Biochemist: Our target is the uncharacterized 23.7 kDa protein in the puhA 5' region of Rhodobacter capsulatus.

Target sequence: MSDHDFDFEPQPGIPAPLPEGEEILWQGKPDMWMLARDAFKIRWMTGIMLFVAAWRTALYWHEEGARVALPTAAVLFLLMAAVVYGLMLLLAFAQARAAIYTITSARVILRIGAALQVTFTIPFTVIESMSLAKLGRKGFGTIALQNRSDMRLSYGVLWPHARPWHFRVPQAAFRCIPEAEKVARILSEAAQAKLNEPQVVAAPKAGAALAVAE

Starting minibinder, 91 residues: DEKLEKYIVMPIIDFIFFVLGLAFLMEYDDIKEFIDDPEERKKELKELYDKYDKLQKEIFEFLDKITGGKYSKEFKEMYEIVKKIMKLMIQ

Structure prediction before any mutation:
């Protein structure tokens, strides 16, 4: 690996030099704003907060009247909103800056973690399928990787770079990346090349499901 | 004391239910985004409802216990409203 980069890592997001014959096919990061919208559901947070504020306003209204109820609910809502939105935006910013997703000729590498960097390596032989969720913006999407059932990953260590709330069978994910369809093609082609022939891709590639090691 | 409870304790409880609601909606949205098969989606939404109905009930019981039963009626009303909303969302 004689490379153009001269930092302490041979490539960003790869803590050690790649073995001979392995090359980087794609590397990217999640988008900060899309991560906040999709992974942390800022729009849903607003709806729930308004619901809670309305509920509390109604309770105070019956006891103390609108003149007390509305200012009291507004202060409580603003305090809760400041904490929740501040924390969520901070986490989205930190996670988006810390994360680097890498596809090589043999595996998928996720360097993640805002406070403590952790690197996950997922060989193509472990990946049974992948799922693409488009985020409604041009090109942005999330690619979830389904591992074989005998391979376990920790959801707590993967979060938020995992399919949300799948604690029993966590799935690593490239969250909120641009050009997700292009990245999915790169991953599919690399996995097929490494495994010689995916047995499940008898028809043209399916949209949301890609069998890699079947 | 009464004002402390009304203006400090109850907002903390509201925050707890906000977090529960967010967790439910994040998982609900994930199921709707990633699962295209109608039968598998229906199964996953049913499991989601059952999980959060149980969780919410346990949290209400805990909160009722630590407040000495003072807000049992309010907790029951909130539980029923949230349960109805969740049922409507998963159909």
């Amino acid at each position: 690996m004689s490379d153009h980069d001269f930092d302490f890592e041979p490539q960003p997001g790869i803590p050690a030099p790649l073995p001979e014959g392995e090359e980087i096919l794609w590397q990217g990061k999640p988008d900060m704003w899309m991560l906040a919208r999709d992974a942390f559901k800022i729009r849903w947070m607003t709806g729930i907060m308004l619901f809670v504020a309305a509920w509390r306003t109604a309770l105070y209204w019956h006891e103390e009247g609108a003149r007390v109820a509305l200012p009291t609910a507004a202060v409580l809502f603003l305090l809760m909103a400041a904490v929740v939105y501040g924390l969520m935006l901070l986490l989205a910013f930190a996670q988006a800056r810390a994360a680097i997703y890498t596809i090589t000729s043999a595996r998928v590498i996720l360097r993640i973690g805002a406070a403590l960097q952790v690197t996950f390596t997922i060989p193509f032989t472990v990946i049974e399928s992948m799922s693409l969720a488009k985020l409604g913006r041009k090109g942005f999407g999330t690619i979830a990787l389904q591992n074989r059932s005998d391979m376990r990953l920790s959801y707590g260590v993967l979060w938020p770079h995992a399919r949300p709330w799948h604690f029993r069978v966590p799935q690593a994910a490239f969250r909120c990346i641009p050009e997700a369809e292009k990245v999915a093609r790169i991953l599919s082609e690399a996995a097929q090349a490494k495994l010689n022939e995916p047995q499940v891709v008898a028809a043209p590639k399916a949209g949301a499901a890609l069998a890699v090691a079947e | 004391d009464e004002k402390l409870e009304k203006y400090i304790v109850m907002p903390i409880i509201d925050f707890i239910f906000f977090v529960l609601g967010l967790a439910f909606l994040m998982e609900y949205d994930d199921i709707k985004e990633f699962i295209d098969d109608p039968e598998e989606r229906k199964k996953e939404l049913k499991e989601l409802y059952d999980k959060y109905d149980k969780l919410q009930k346990e949290i209400f019981e805990f909160l009722d216990k630590i407040t000495g039963g003072k807000y049992s009626k309010e907790f029951k009303e909130m539980y029923e409203i949230v349960k109805k909303i969740m049922k409507l969302m998963i159909q």

What does the binding site look like?

Structural biologist: It is largely a hydrophobic helical surface, with some charged residues along it. The binder's first helix lies against the target's W44, M45, I48 and V52, and binder residues D14 and D29 form salt bridges with target R56 and K41, respectively. All the structures and outcomes here are computed rather than measured, so real binding may differ.

Biochemist: How would you categorise G21N+I81M: affinity-enhancing, affinity-reducing or affinity-neutral?

Structural biologist: Affinity-neutral, by prediction. In the binder's first helix, N21 only grazes target I48, as the glycine does. In its third helix, M81 rests against target F51, where the isoleucine just brushes F51 and W55. The binder shifts, bringing its F17 onto target F51 and V52, without a net benefit. The starting design remains our template, the best design so far, on which each mutant is built.

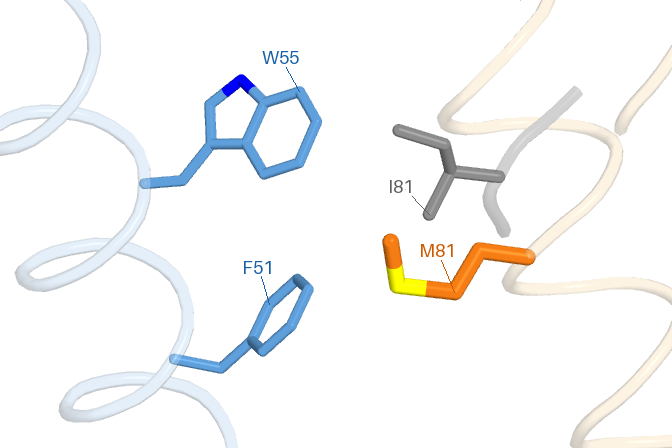
I81M beside target F51 and W55, with the old side chain gray, the new one orange and target residues blue. Throughout, dashed lines are the polar contacts of just the one model drawn; the discussion ignores those that don't recur across predictions.

Biochemist: Does P11V+D14Q compromise recognition of the target?

Structural biologist: Yes, predicted recognition is compromised. In the template's first helix, P11 has no consistent partner, while D14 lies against target V52 and pairs with R56. The mutant cannot be placed reliably, so its contacts are unknown. Glutamine lacks the charge for that salt bridge, a plausible cause, although the valine may contribute too.

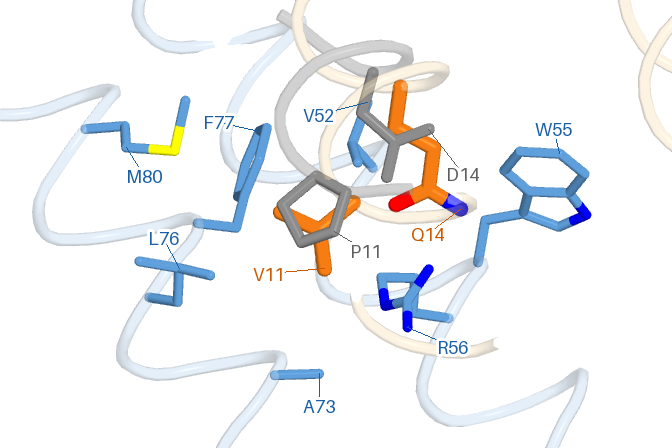
P11V+D14Q among target V52, W55, R56, A73, L76, F77 and M80.

Biochemist: Would A23F+F34Y be a stronger or a weaker candidate for binding?

Structural biologist: Slightly stronger, the prediction suggests. Both sites are in the first helix, where position 23 makes no lasting contact before or after. Binder F34 lies against target S131, A133, T142 and R163; Y34, with its added hydroxyl, hydrogen-bonds to D38 and touches A133, L135 and P164. The binder also shifts, bringing its D14 and F18 onto target F77 and its F15 onto A81, while its K6 loses a salt bridge to E64. The hydrogen bond may help, but neither mutation is tested alone. Both join the template.

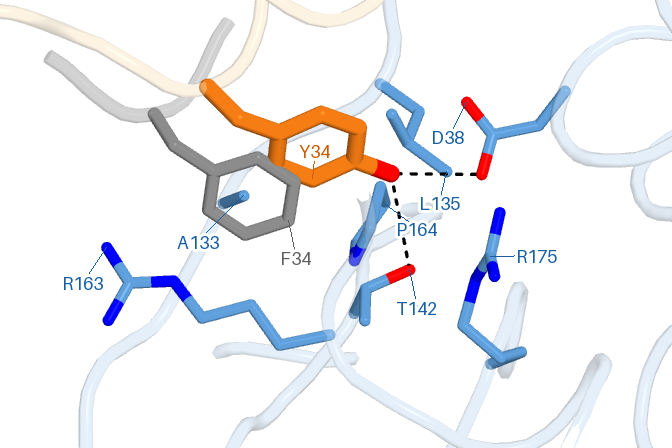
F34Y with nearby target residues, including D38, A133, L135, R163 and P164.

Biochemist: How would you tag P11S+L25F: better, worse or a tie?

Structural biologist: A predicted tie. Binder P11 now touches target L76, whereas serine there hydrogen-bonds to the backbone of A73 and meets F77. Further along the first helix, F25 covers target W44 and I48, just as leucine does. The larger ring finds no new partner, and the template stays.

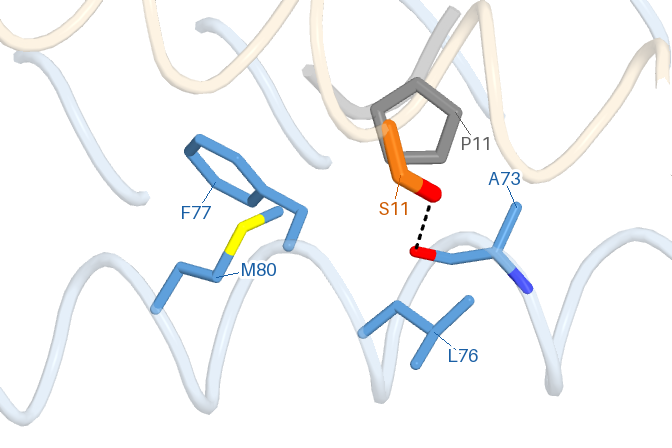
P11S beside target A73, L76, F77 and M80.

Biochemist: Is I8V+D29Q worth pursuing for binding?

Structural biologist: No, it is expected to bind worse. Early in the first helix, either residue at position 8 only skims target L76. Binder D29, however, pairs with target K41 and leans on W44, while neutral Q29 merely brushes W165. The binder moves, and contacts such as its F18 with target M45 disappear. I would infer that the salt bridge helps position the helix, though the two mutations aren't separated.

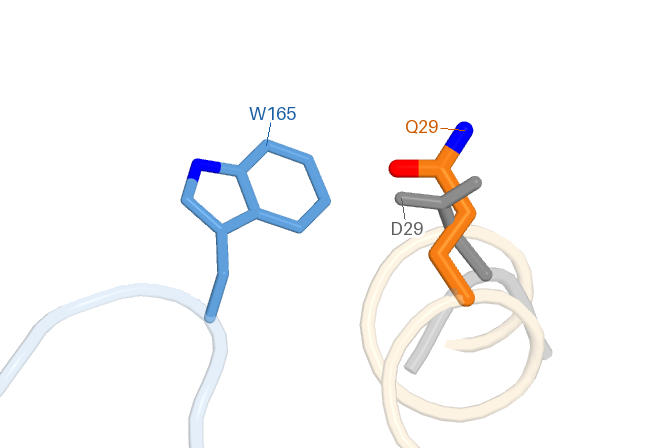
D29Q near target W165, with the old binder laid onto the new pose.

Biochemist: Would L22I+E27F hurt the binder's grip?

Structural biologist: No, modelled binding holds steady. In the first helix, L22 touches target M45 and I48, and the isoleucine keeps only M45. Position 27 lies against target W165 whether it is glutamate or phenylalanine. Offering that tryptophan an aromatic partner brings no evident gain in this pairing, so neither mutation is kept.

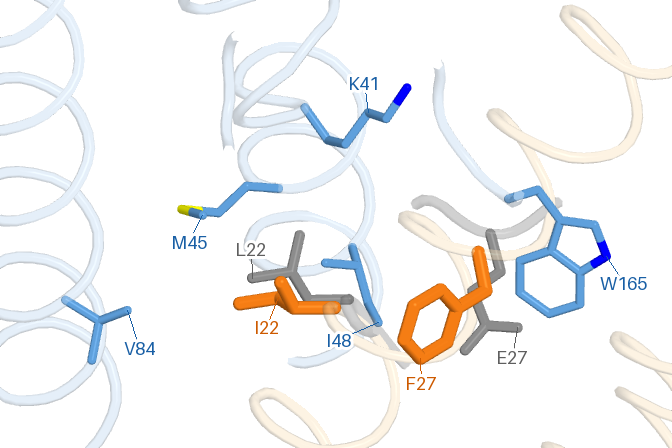
L22I+E27F with target K41, M45, I48, V84 and W165.

Biochemist: Which affinity category does D14E+I81W fall into?

Structural biologist: Strongly affinity-reducing, by prediction. The template's D14 nestles against target V52, R56 and F77 while forming its salt bridge, and I81 in the third helix touches target W55. No dependable arrangement emerges for the mutant. Glutamate keeps the charge but is one carbon longer, so reach may matter here as well as charge. The bulky tryptophan could also be responsible.

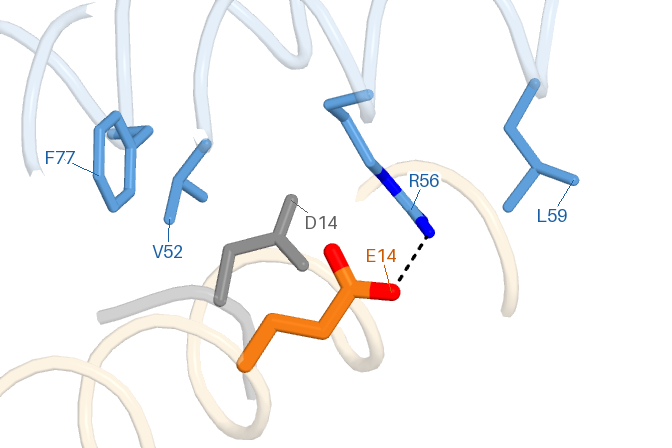
D14E among target V52, R56, L59 and F77.

Biochemist: Is recognition compromised by K6W+M26W?

Structural biologist: No, predicted recognition is about the same. At position 6 of the first helix, a salt bridge with target E63 gives way to packing against Y60, A66 and A69. Binder M26 touches target K41, and W26 adds A39, F40 and W159. Elsewhere, contacts such as binder M10 with target R56 are lost. Large rings can reach more residues without improving a design, and the template is unchanged.

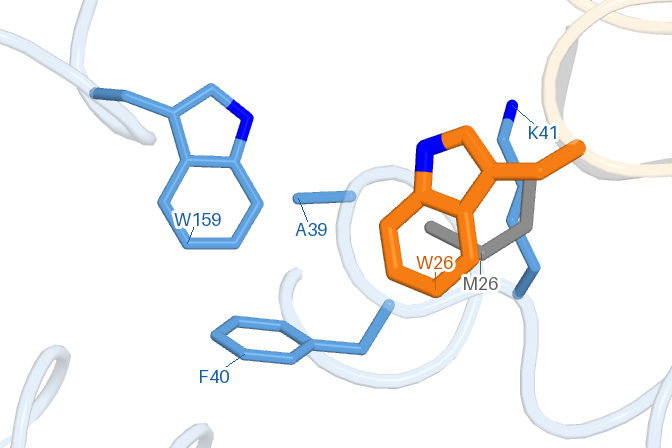
M26W beside target A39, F40, K41 and W159.

Biochemist: Does D29E+Y34I make a stronger or a weaker candidate?

Structural biologist: Slightly weaker, as modelled. The binder adopts a different pose, in which E29 has no stable contact to replace the aspartate's hold on target K41 and W44. Binder I34 touches target V169, giving up the tyrosine's packing and its hydrogen bond to D38. Either loss could matter, and keeping a negative charge at position 29 evidently doesn't guarantee the salt bridge.

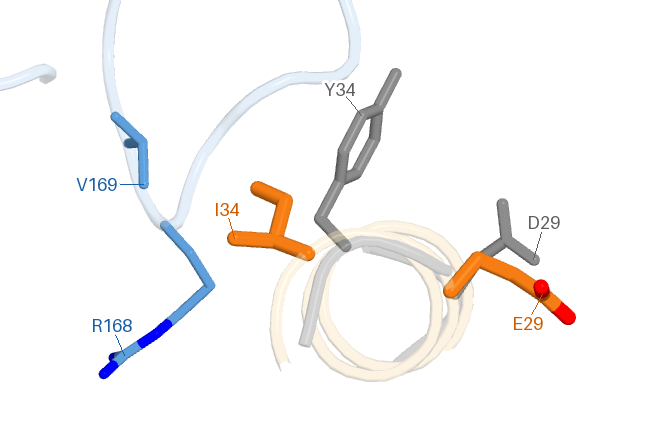
D29E+Y34I with target R168 and V169, the old binder laid onto the new pose.

Biochemist: Better, worse or a tie for D14H+M26F?

Structural biologist: Far worse, in the prediction. The template has D14 paired with target R56 and M26 against K41, but the mutant's placement is too uncertain to read. Histidine is bulkier than aspartate and carries no negative charge. Since position 26 accepts tryptophan in another mutant, I suspect D14H. Mutants with glutamine, glutamate or histidine at 14 all fare badly, although each carries a second mutation.

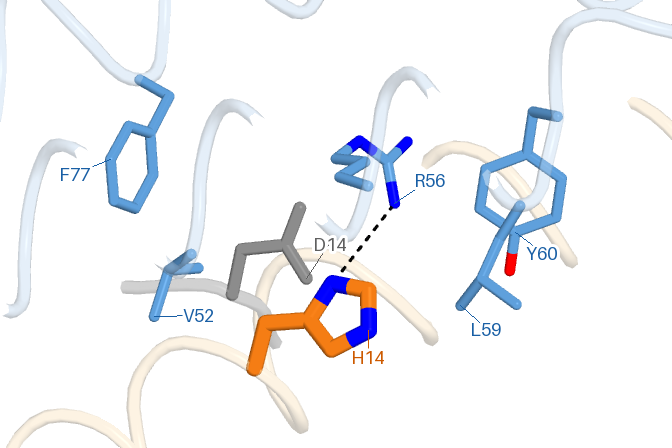
D14H among target V52, R56, L59, Y60 and F77.

Biochemist: Would P11S+L22Y be worth pursuing?

Structural biologist: Yes, it is predicted to bind far better. Binder S11 touches target L76, as the proline does. Where L22 meets target M45 and I48, Y22 lies against F40, K41 and M45 and hydrogen-bonds to the backbone of F40. Binder I31 also gains target W165.

Tyrosine seems well suited, offering a ring for the hydrophobic surface and a hydroxyl for the backbone. P11S also appears in a tie, as does isoleucine at 22, which points toward L22Y without isolating it. Both mutations enter the template.

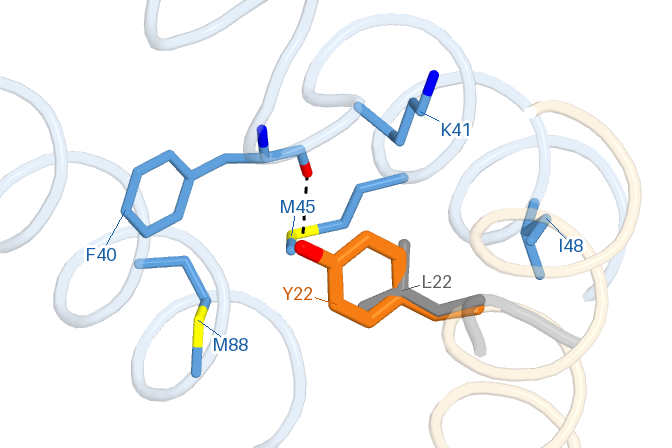
L22Y with target F40, K41, M45, I48 and M88.

Biochemist: Would L25F+I81L loosen the grip on the target?

Structural biologist: No, binding is expected to hold steady. Binder F25 again takes over the leucine's contacts with target W44 and I48. In the third helix, L81 keeps target W55 and adds F51. Binder K3 also gains a salt bridge to target E64, yet these additions bring no clear advantage, and the template stands.

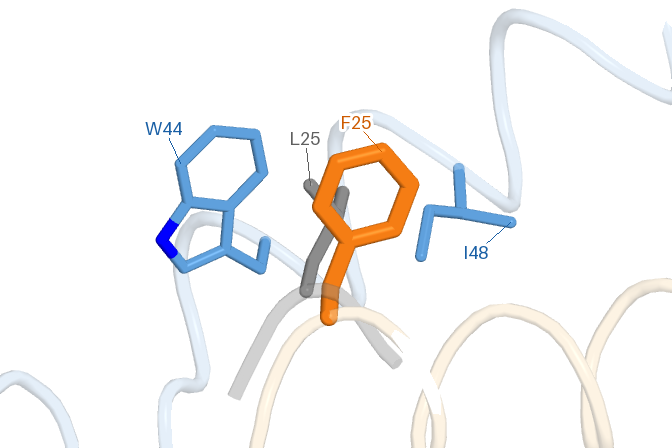
L25F beside target W44 and I48.

Biochemist: Is D30R+I31S affinity-enhancing, reducing or neutral?

Structural biologist: Neutral, as computed. In the template's first helix, D30 pairs with target K41 and touches P164, and I31 rests on W165. In the mutant, R30 lies against W165 instead, and S31 has no regular partner. Tolerating both a charge reversal and the loss of a hydrophobic side chain suggests that this stretch contributes little, or that arginine compensates. Neither mutation is carried forward.

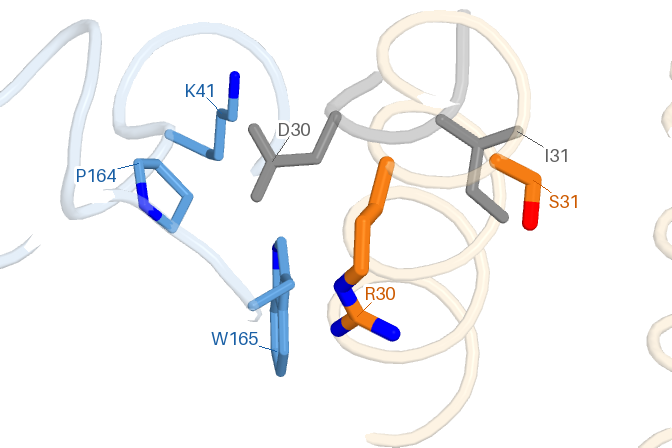
D30R+I31S near target K41, P164 and W165.

Biochemist: Does L20N+L25F compromise recognition?

Structural biologist: No, modelled recognition is essentially unaffected. Position 20 of the first helix has no persistent contact as leucine or asparagine, which may explain why a polar residue is tolerated. Position 25 keeps target W44 and I48 with either side chain. We retain the template.

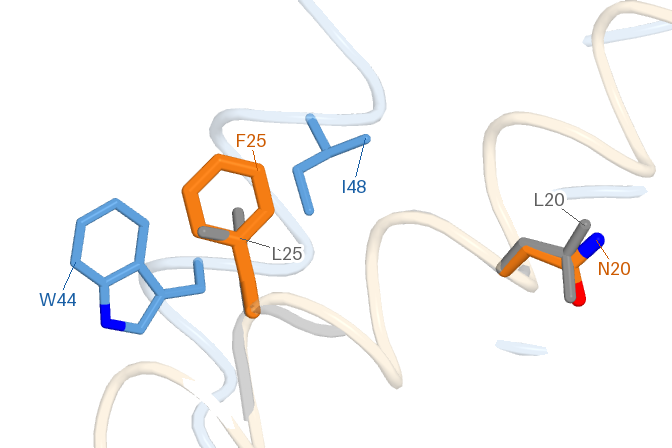
L20N+L25F with target W44 and I48.

Biochemist: Would F60Y+I81L be a stronger or a weaker candidate?

Structural biologist: Slightly stronger, it seems from the prediction. Binder position 60, in the second helix, has no steady partner before or after, and L81 here loses the isoleucine's contact with target W55. Meanwhile, binder S11 gains target A73 and F77, and binder Y7 loses target Y60. Contacts at the mutated sites don't explain the gain, which may be indirect. Both mutations pass into the template.

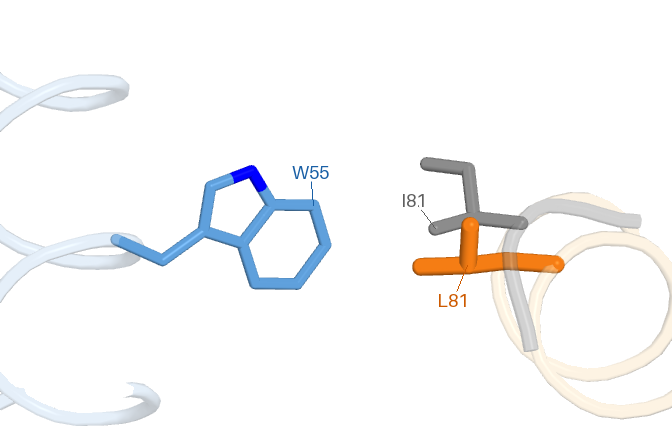
I81L near target W55.

Biochemist: Which tag does L25F+Q56D get: better, worse or tie?

Structural biologist: Worse, by prediction, so the template stays. Binder position 25 keeps target W44 and I48, and position 56, in the second helix, has no consistent contact in either form. The first helix's contacts rearrange, with binder Y7 trading target T72 for A69, S11 losing A73 and F17 losing V52. Because L25F otherwise appears in ties, Q56D is the likelier cause. Aspartate is a poor helix former and might unsettle the binder, but that is an inference.

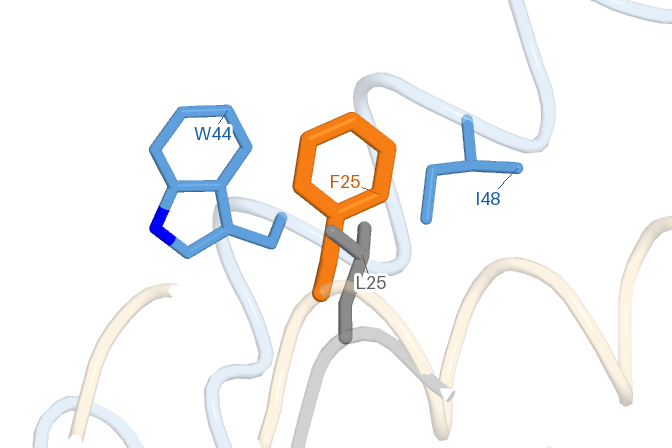
L25F against target W44 and I48.

Biochemist: Which design comes out best overall?

Structural biologist: The one carrying P11S+L22Y+A23F+F34Y+F60Y+I81L. It is predicted to be far better than the start, with moderate confidence in its interface.

Final sequence: DEKLEKYIVMSIIDFIFFVLGYFFLMEYDDIKEYIDDPEERKKELKELYDKYDKLQKEIYEFLDKITGGKYSKEFKEMYELVKKIMKLMIQ

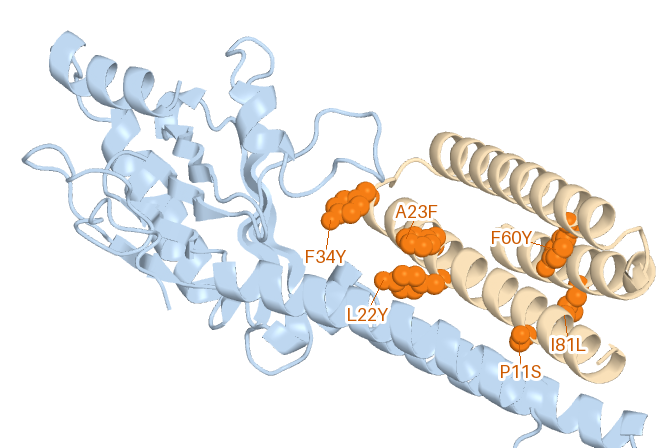
The whole final complex, with the target pale blue, the binder pale orange and side chains that differ from the start as orange spheres.

Biochemist: So what does this target want from a binder?

Structural biologist: The predictions favor an interface carried by the first helix, with a hydrophobic face and two well-placed aspartates: binder D14 paired with target R56, and D29 with K41. Between them, binder F15, F17 and F18 cover the target surface that includes M45, I48, V52, F77, A81 and V84. Binder L25 meets target W44 and I48, and M26 meets F40 and K41. At position 22 they favor tyrosine, which both packs and hydrogen-bonds to the target's F40 backbone. It comes with a small serine at 11 against target A73, L76 and F77, while binder Y7 and M10 extend that end of the interface.

They argue most against replacing D14, even with glutamate, and more mildly against replacing D29 or putting aspartate at binder position 56, though each warning rests on paired mutations. Larger aromatic rings at binder positions 6, 25, 26 and 27 show no benefit. The favored side chains fit the hydrophobic surface while keeping their polar groups within reach of a partner.